# Side-chain requirements for a nanobody against TsaE

The site on TsaE, a tRNA threonylcarbamoyladenosine biosynthesis protein from *Robiginitalea biformata*, posed a problem of mixed chemistry. Acidic, basic and nonpolar side chains lay together across loops, helices and strands, so a binder had to cover the nonpolar surface without leaving buried polar groups unpaired. All structures and binding effects were computed, not measured.

Target sequence: MKSLDYSLSQIGEAARFILDNAHSKIVCFKGDLGAGKTTLIKEICTILEIEGQVQSPTFGIANEYTLMDSGESIFHLDCYRINCSEEALDFGIEEYLNNGKYVFIEWPDIVDSLLPEMRTEIVILLLNHESRRLTLKNFNT

Starting nanobody sequence: QVQLQESGGGLVQAGGSLRLSCAVSGISVSKTKNYWYRQAPGKQRELVAIIARDDDTSYADSAKGRFTISRDNTKNTVYLQMDNLKPEDTAVYYCNALRLARDYWGQGTQVTVSS

This is the structural model for those sequences.
């Protein structure tokens, strides 16, 4: 388990910390509303130099981004509005989890039973108005 | 241009050992995360071992306690030491280097474990 305290002005450092230390491409983000999960994921995408977003057929639950250089995809799943794991199966979460690309998952608890054992978990704690603590844990098989 | 070349595969009896090497050129392995995957005939490719940039490691259940991933930054080479091999370990083994989101793959090396 590793941790980093960061301010919003240091969000690039936090994003690089995740990319450097995550063992899995399946990266889960936990934290309360307003903790900055989406903002941090967007900063990760900026570092990866995505060229654009492909409109999701799952009505905003799954977002696909294309890397500028390779044309390869990365995915962002926001499970906030999912009520049960059956809904995740209905939008095809298993295909996202098994394609070998980065998958960044917000609100992973409802789909925990569907997640692979080898995954990375990020917990973001709001310390004060400007600073957060991220904790990174790599789950081994 | 980045190139990965696996070597060290072959035929070995059950209970034996092999050390796979992945020679990397065009990028420093100190700046990558490195993976070993394997693919048995008729099966999907599966992850075997991971080494992060800080040399922290993770293993699939099938490899824990028997396989060891390591990296030599001076030789720009990634290794997979495989001990107590079983027929179920028979597969083509692929090394992978990940720089941010960009994957680089080797061509694979065959490992065959006879009973």
């Amino acid at each position: 388990m590793k941790s980093l305290d960061y301010s919003l002005s240091q969000i690039g450092e936090a994003a690089r910390f995740i990319l450097d230390n995550a063992h899995s491409k399946i990266v889960c983000f936990k934290g309360d509303l307003g903790a900055g999960k989406t903002t941090l994921i967007k900063e990760i995408c900026t570092i990866l130099e995505i060229e654009g977003q492909v409109q999701s057929p799952t009505f905003g639950i799954a977002n696909e981004y294309t890397l500028m250089d390779s044309g390869e995809s990365i995915f962002h799943l926001d499970c906030y509005r999912i009520n049960c794991s059956e809904e995740a199966l209905d939008f095809g979460i298993e295909e996202y989890l098994n394609n070998g690309k980065y998958v960044f998952i917000e609100w992973p608890d409802i789909v925990d039973s569907l997640l692979p054992e080898m995954r990375t978990e990020i917990v973001i704690l709001l310390l004060n108005h400007e600073s957060r603590r991220l904790t990174l844990k790599n789950f081994n098989t | 241009q980045v190139q990965l070349q696996e070597s060290g595969g072959g035929l070995v009896q059950a209970g034996g050992s092999l050390r796979l090497s992945c020679a990397v050129s065009g990028i420093s392995v100190s700046k990558t995360k490195n993976y070993w995957y394997r693919q048995a005939p008729g099966k999907q490719r599966e992850l075997v071992a991971i080494i992060a940039r800080d040399d922290d490691t993770s293993y699939a259940d099938s490899a824990k306690g028997r396989f060891t991933i390591s990296r030599d930054n001076t030789k720009n080479t990634v290794y997979l030491q495989m001990d107590n091999l079983k027929p179920e370990d028979t597969a083509v083994y692929y090394c992978n280097a990940l720089r941010l989101a960009r994957d680089y793959w080797g061509q694979g090396t065959q490992v065959t474990v006879s009973s």

Residues were numbered sequentially along each chain, not by an antibody scheme.

## 1. L98→R

The first swap put arginine in place of L98 in CDR3 of the starting nanobody, which had no reliable pose and hence no assignable contacts. It was predicted to be tolerated, without gain, and the start remained the current lead. The added charge left the pose unresolved.

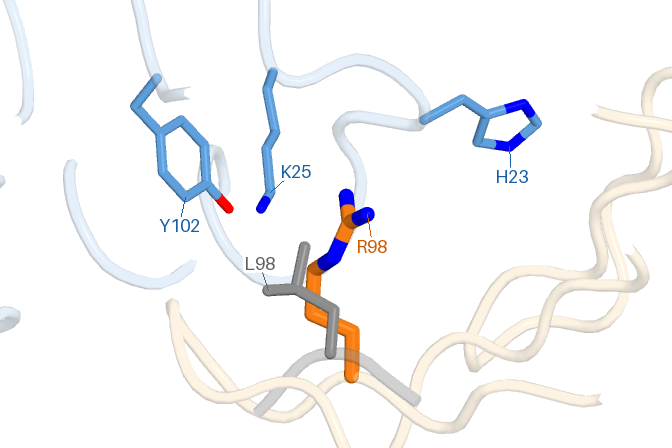
L98→R is shown with target H23, K25 and Y102, with the old side chain in gray, the new one in orange and target residues in blue. Dashes in these pictures mark polar contacts in a single prediction; the discussion ignores those that don't recur across predictions.

## 2. Y35→F

This design removed the hydroxyl from binder Y35 in CDR1, whose partners were undefined. The swap was predicted to be damaging. That suggested a role for the hydroxyl, although neither structure was certain enough to show one.

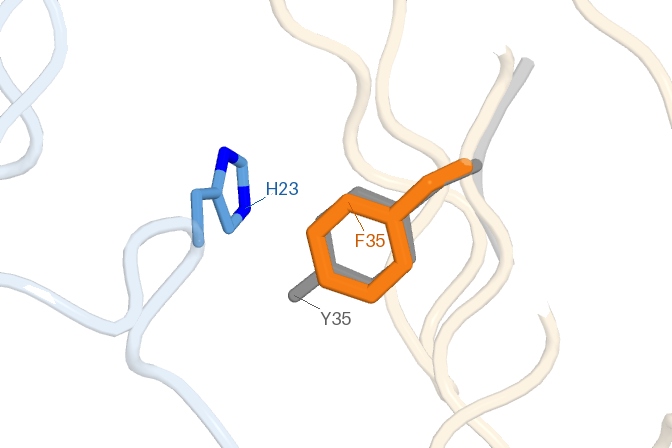
Y35→F is shown beside target H23.

## 3. D54→S

Binder D54 in CDR2, also without defined contacts, became a small, neutral serine. The prediction was that this would be damaging. The negative charge may have mattered, but the uncertain poses offered no explanation.

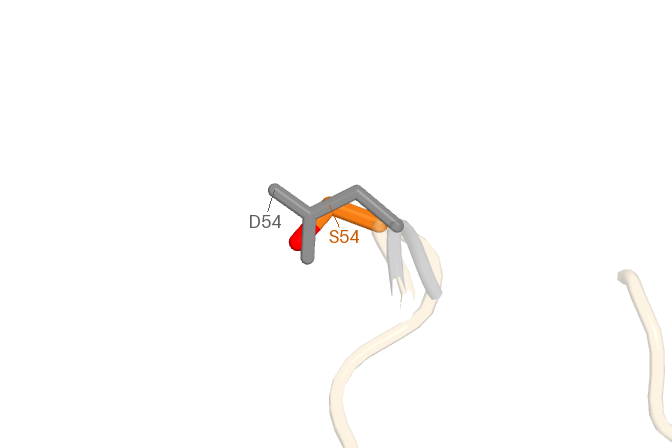
D54→S is shown with the old binder overlaid on the new pose and no target residue near enough to draw.

## 4. Y35→M

Flexible methionine replaced binder Y35, still unplaced against the target. A damaging effect was predicted. No dependable pose emerged, but nonpolar bulk alone appeared to be a poor substitute for tyrosine.

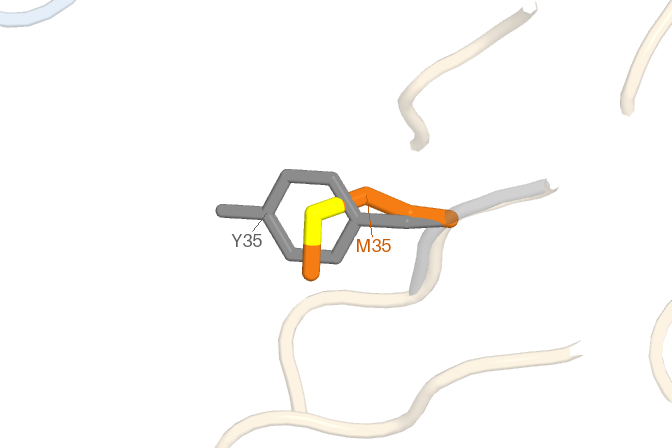
Y35→M appears with the old binder superimposed on the new pose, with no target residue in drawing range.

## 5. R102→K

In CDR3, binder R102 had no assignable partner and was exchanged for lysine. This swap was predicted to be damaging, and the binding mode stayed uncertain. Because the charge was conserved, arginine's reach or hydrogen bonding may have made the difference.

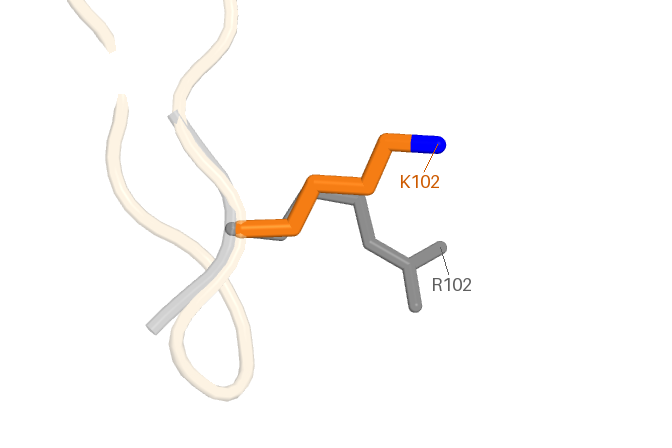
R102→K is shown with the old binder laid over the new pose and no target residue close enough to include.

## 6. L98→I

Binder L98, with no established contacts, was changed to its isomer isoleucine. The swap was predicted to be strongly advantageous, and this design became the current lead. The nanobody now adopted a well-defined pose, in which I98 only grazed target K25 and Y102. Such light contact did not explain the gain. Isoleucine's β-branching, which favors an extended backbone, may have organized the base of CDR3.

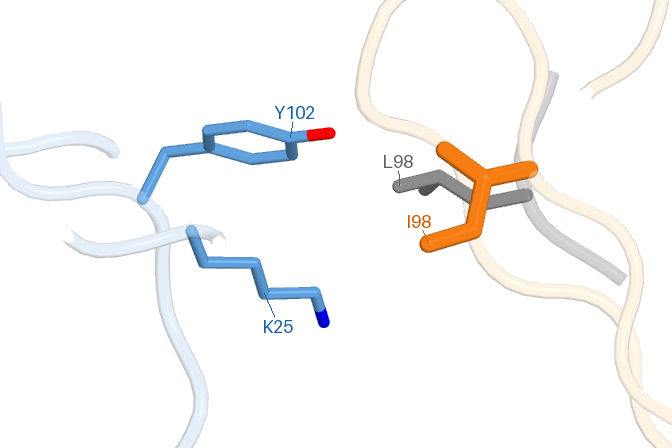
L98→I is shown with target K25 and Y102.

## 7. Y35→W

In the current lead, binder Y35 formed a hydrogen bond to the backbone of target H23. Replacing it with tryptophan was predicted to be severely damaging. The defined pose was lost, plausibly because the larger ring could not put a polar group where the hydroxyl had been. This agreed with the phenylalanine and methionine results.

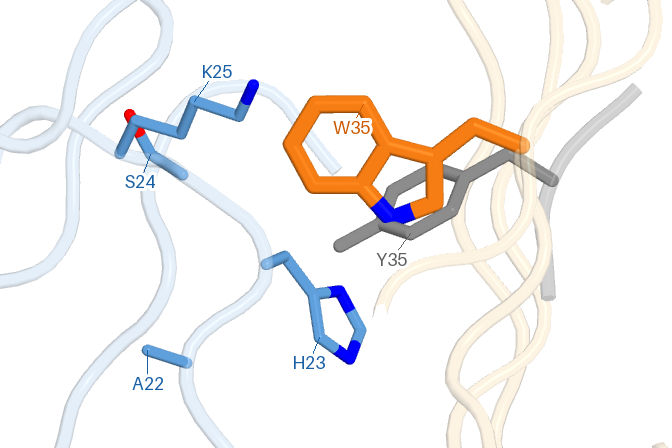
Y35→W is shown against target A22, H23, S24 and K25.

## 8. I50→R

Arginine was introduced at binder I50, a CDR2 residue that rested against target H23. A strongly damaging effect was predicted, and the nanobody could no longer be placed reliably. A long, charged side chain probably fitted poorly where a compact, nonpolar one had covered the histidine.

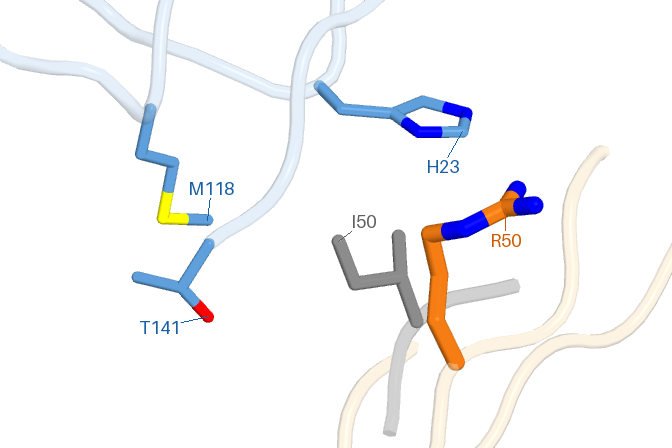
I50→R is shown with target H23, M118 and T141.

## 9. D103→E

Binder D103 in CDR3, which formed a salt bridge with target K25, was lengthened to glutamate. This was predicted to be advantageous, and E103 joined I98 in the current lead. The salt bridge persisted, while binder L100 lost its packing against target L48. The extra methylene may have let the carboxylate meet the lysine with less strain, though the contacts alone showed no gain.

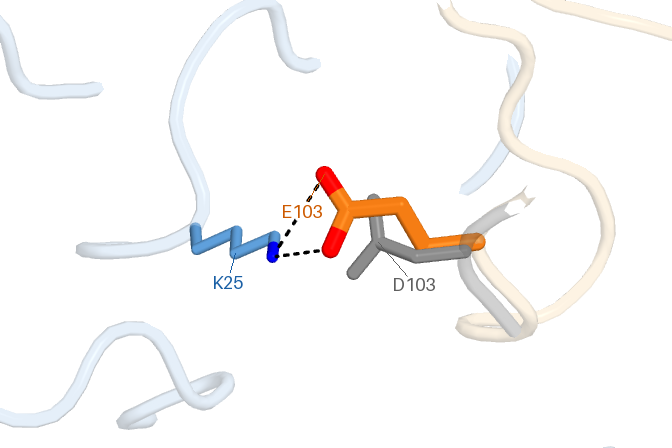
D103→E is shown beside target K25.

## 10. I98→R

Binder I98, in marginal contact with target K25 and Y102, became arginine. The swap was predicted to be highly damaging and left no trustworthy pose. It removed the β-branch and brought a positive charge near target K25, either of which could have contributed. Arginine had probably seemed harmless in design 1 because there was no settled pose to lose.

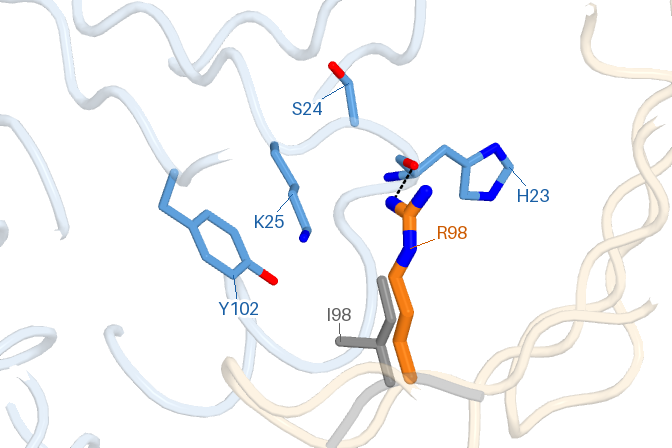
I98→R is shown among target H23, S24, K25 and Y102.

## 11. A52→L

Leucine replaced binder A52 in CDR2, which had only brushed target K2, D20 and H23. Predicted to be strongly advantageous, the swap was carried into the current lead. L52 packed against target N21 and H23, apparently filling space that alanine had left open. This seemed to outweigh the loss of a hydrogen bond from binder K33 to target Y102 and of packing between binder D56 and target K2.

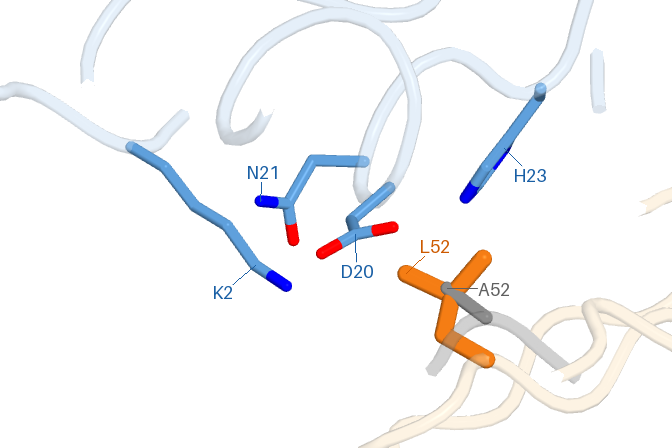
A52→L is shown with target K2, D20, N21 and H23.

## 12. I98→L

This design returned binder I98, still lightly touching target K25 and Y102, to the original leucine. The reversal was predicted to be damaging. L98 packed against target K25, the backbone of binder L100 gained a hydrogen bond to target Y102, and binder A101 met target L67. However, binder R102 lost both its hydrogen bond to the target L48 backbone and its packing against L67. Position 98 therefore seemed to act through the arrangement of CDR3 more than through its own contacts.

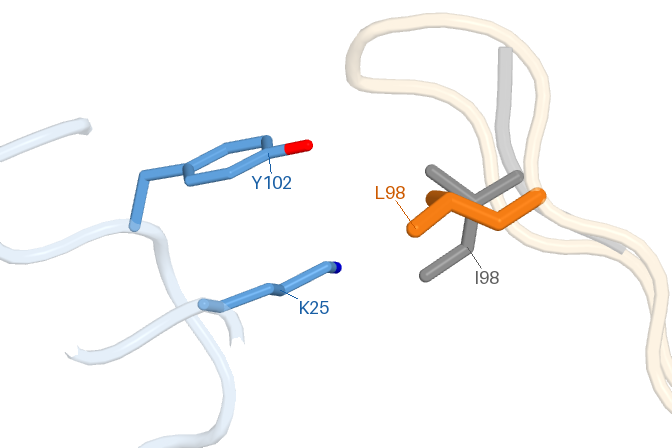
I98→L is shown next to target K25 and Y102.

## 13. L100→Y

Binder L100 in CDR3, which skimmed target L19, I47 and L48, was enlarged to tyrosine. The swap was predicted to be tolerated but brought no benefit and was not kept. Y100 packed against target L19 and I47 and made a backbone hydrogen bond to target Y102, while binder A101 gained contact with target L67. Losses may have offset these gains: binder R53 and A101 stopped packing against target D20 and Y102, respectively, and binder R102 lost its hydrogen bond to target L48.

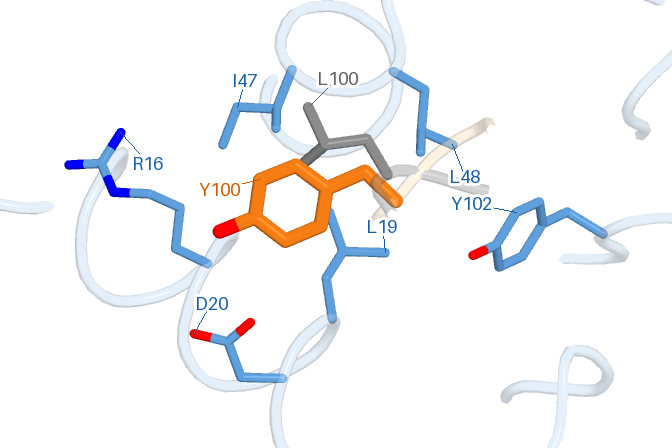
L100→Y is shown with target R16, L19, D20, I47, L48 and Y102.

## 14. Y59→S

Serine replaced binder Y59, a CDR2 residue in glancing contact with target T141. The predicted effect was neutral, leaving the current lead unchanged. S59 touched T141 just as lightly, suggesting that the ring had contributed little.

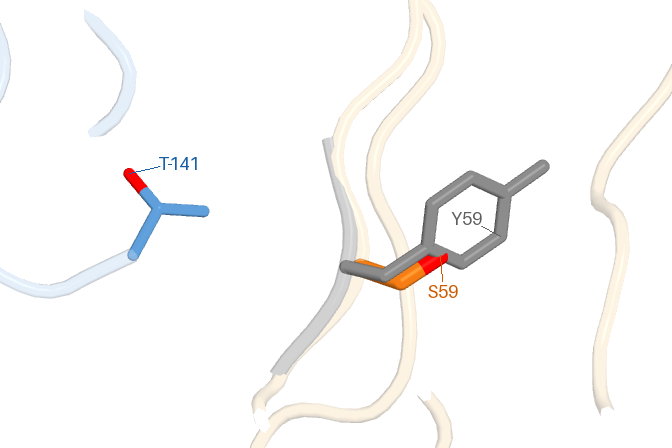
Y59→S is shown near target T141.

## 15. S28→A

Binder S28 in CDR1, which had no persistent target contact, was changed to alanine. The swap was predicted to be tolerated, and the current lead stood. A28 likewise found no steady partner. Binder Y35 gained packing against target H23, without evident benefit.

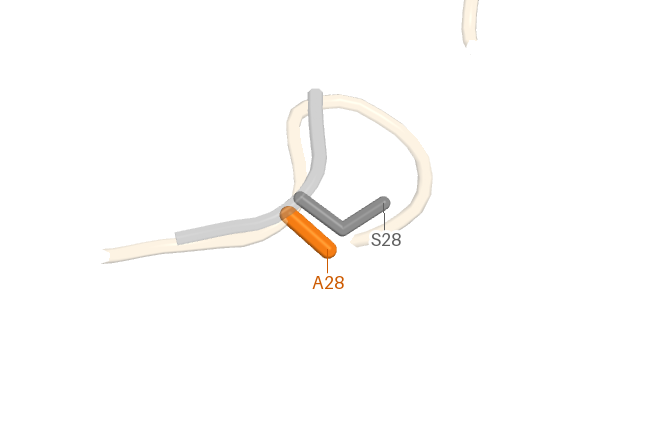
S28→A is shown with no target residue near enough to draw.

## 16. Y35→E

Glutamate took the place of binder Y35, the hydrogen-bond partner of the target H23 backbone. The prediction was a severely damaging effect, with loss of the defined pose. Charged glutamate could accept hydrogen bonds but not donate them, and it lacked a ring. Together, the swaps here suggested a need for a hydroxyl held in place by an aromatic ring.

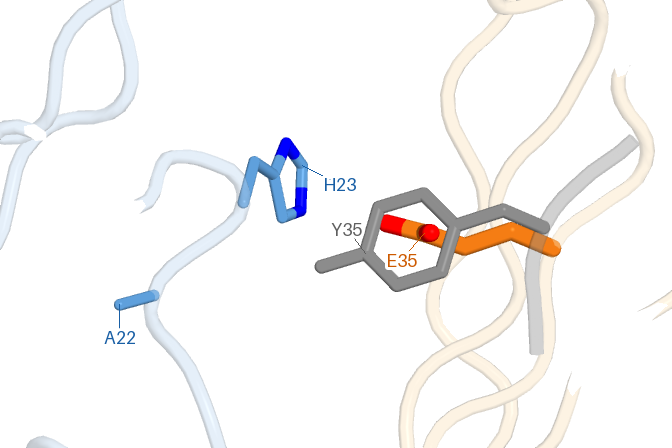
Y35→E is shown beside target A22 and H23.

## What the predictions favored

The best design combined A52→L/L98→I/D103→E. It had a confidently modelled interface, and its swaps together were predicted to be strongly advantageous relative to the start.

Final sequence: QVQLQESGGGLVQAGGSLRLSCAVSGISVSKTKNYWYRQAPGKQRELVAIILRDDDTSYADSAKGRFTISRDNTKNTVYLQMDNLKPEDTAVYYCNAIRLAREYWGQGTQVTVSS

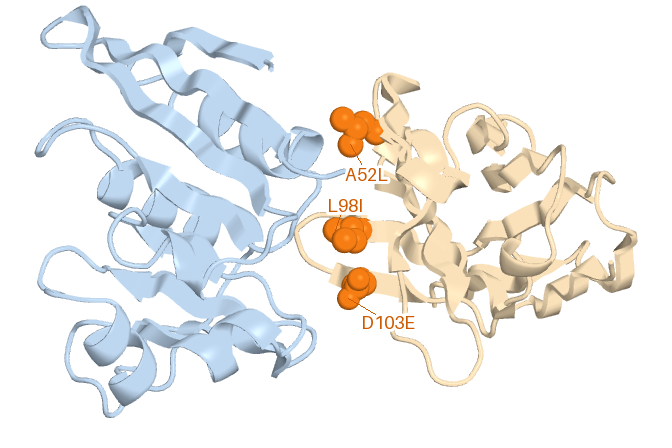
The whole final complex is shown with the target in pale blue, the binder in pale orange and the side chains of A52→L/L98→I/D103→E as orange spheres.

The modelled interface centered on the target loop around H23. Binder Y35 hydrogen-bonded to the H23 backbone, binder K33 did the same at target L19 and A22, and binder I50 and L52 packed against H23. Salt bridges joined binder R53 to target D20, binder D54 and D56 to target K2, binder R102 to target D69, and binder E103 to target K25. Further packing came from binder A101 on target L48 and Y102, framework L47 on target M118, and binder S58 on target T141.

For the binder, the predictions favored tyrosine at 35, branched nonpolar side chains at 50 and 52, isoleucine at 98 and glutamate over aspartate at 103. They also favored keeping D54 and R102, although these were varied only before a pose had emerged. Positions 28, 59 and 100 accepted the swaps tried without benefit. The predictions argued against replacing Y35, placing arginine at 50 or 98, and counting on new CDR3 contacts that came at the expense of those made by R102.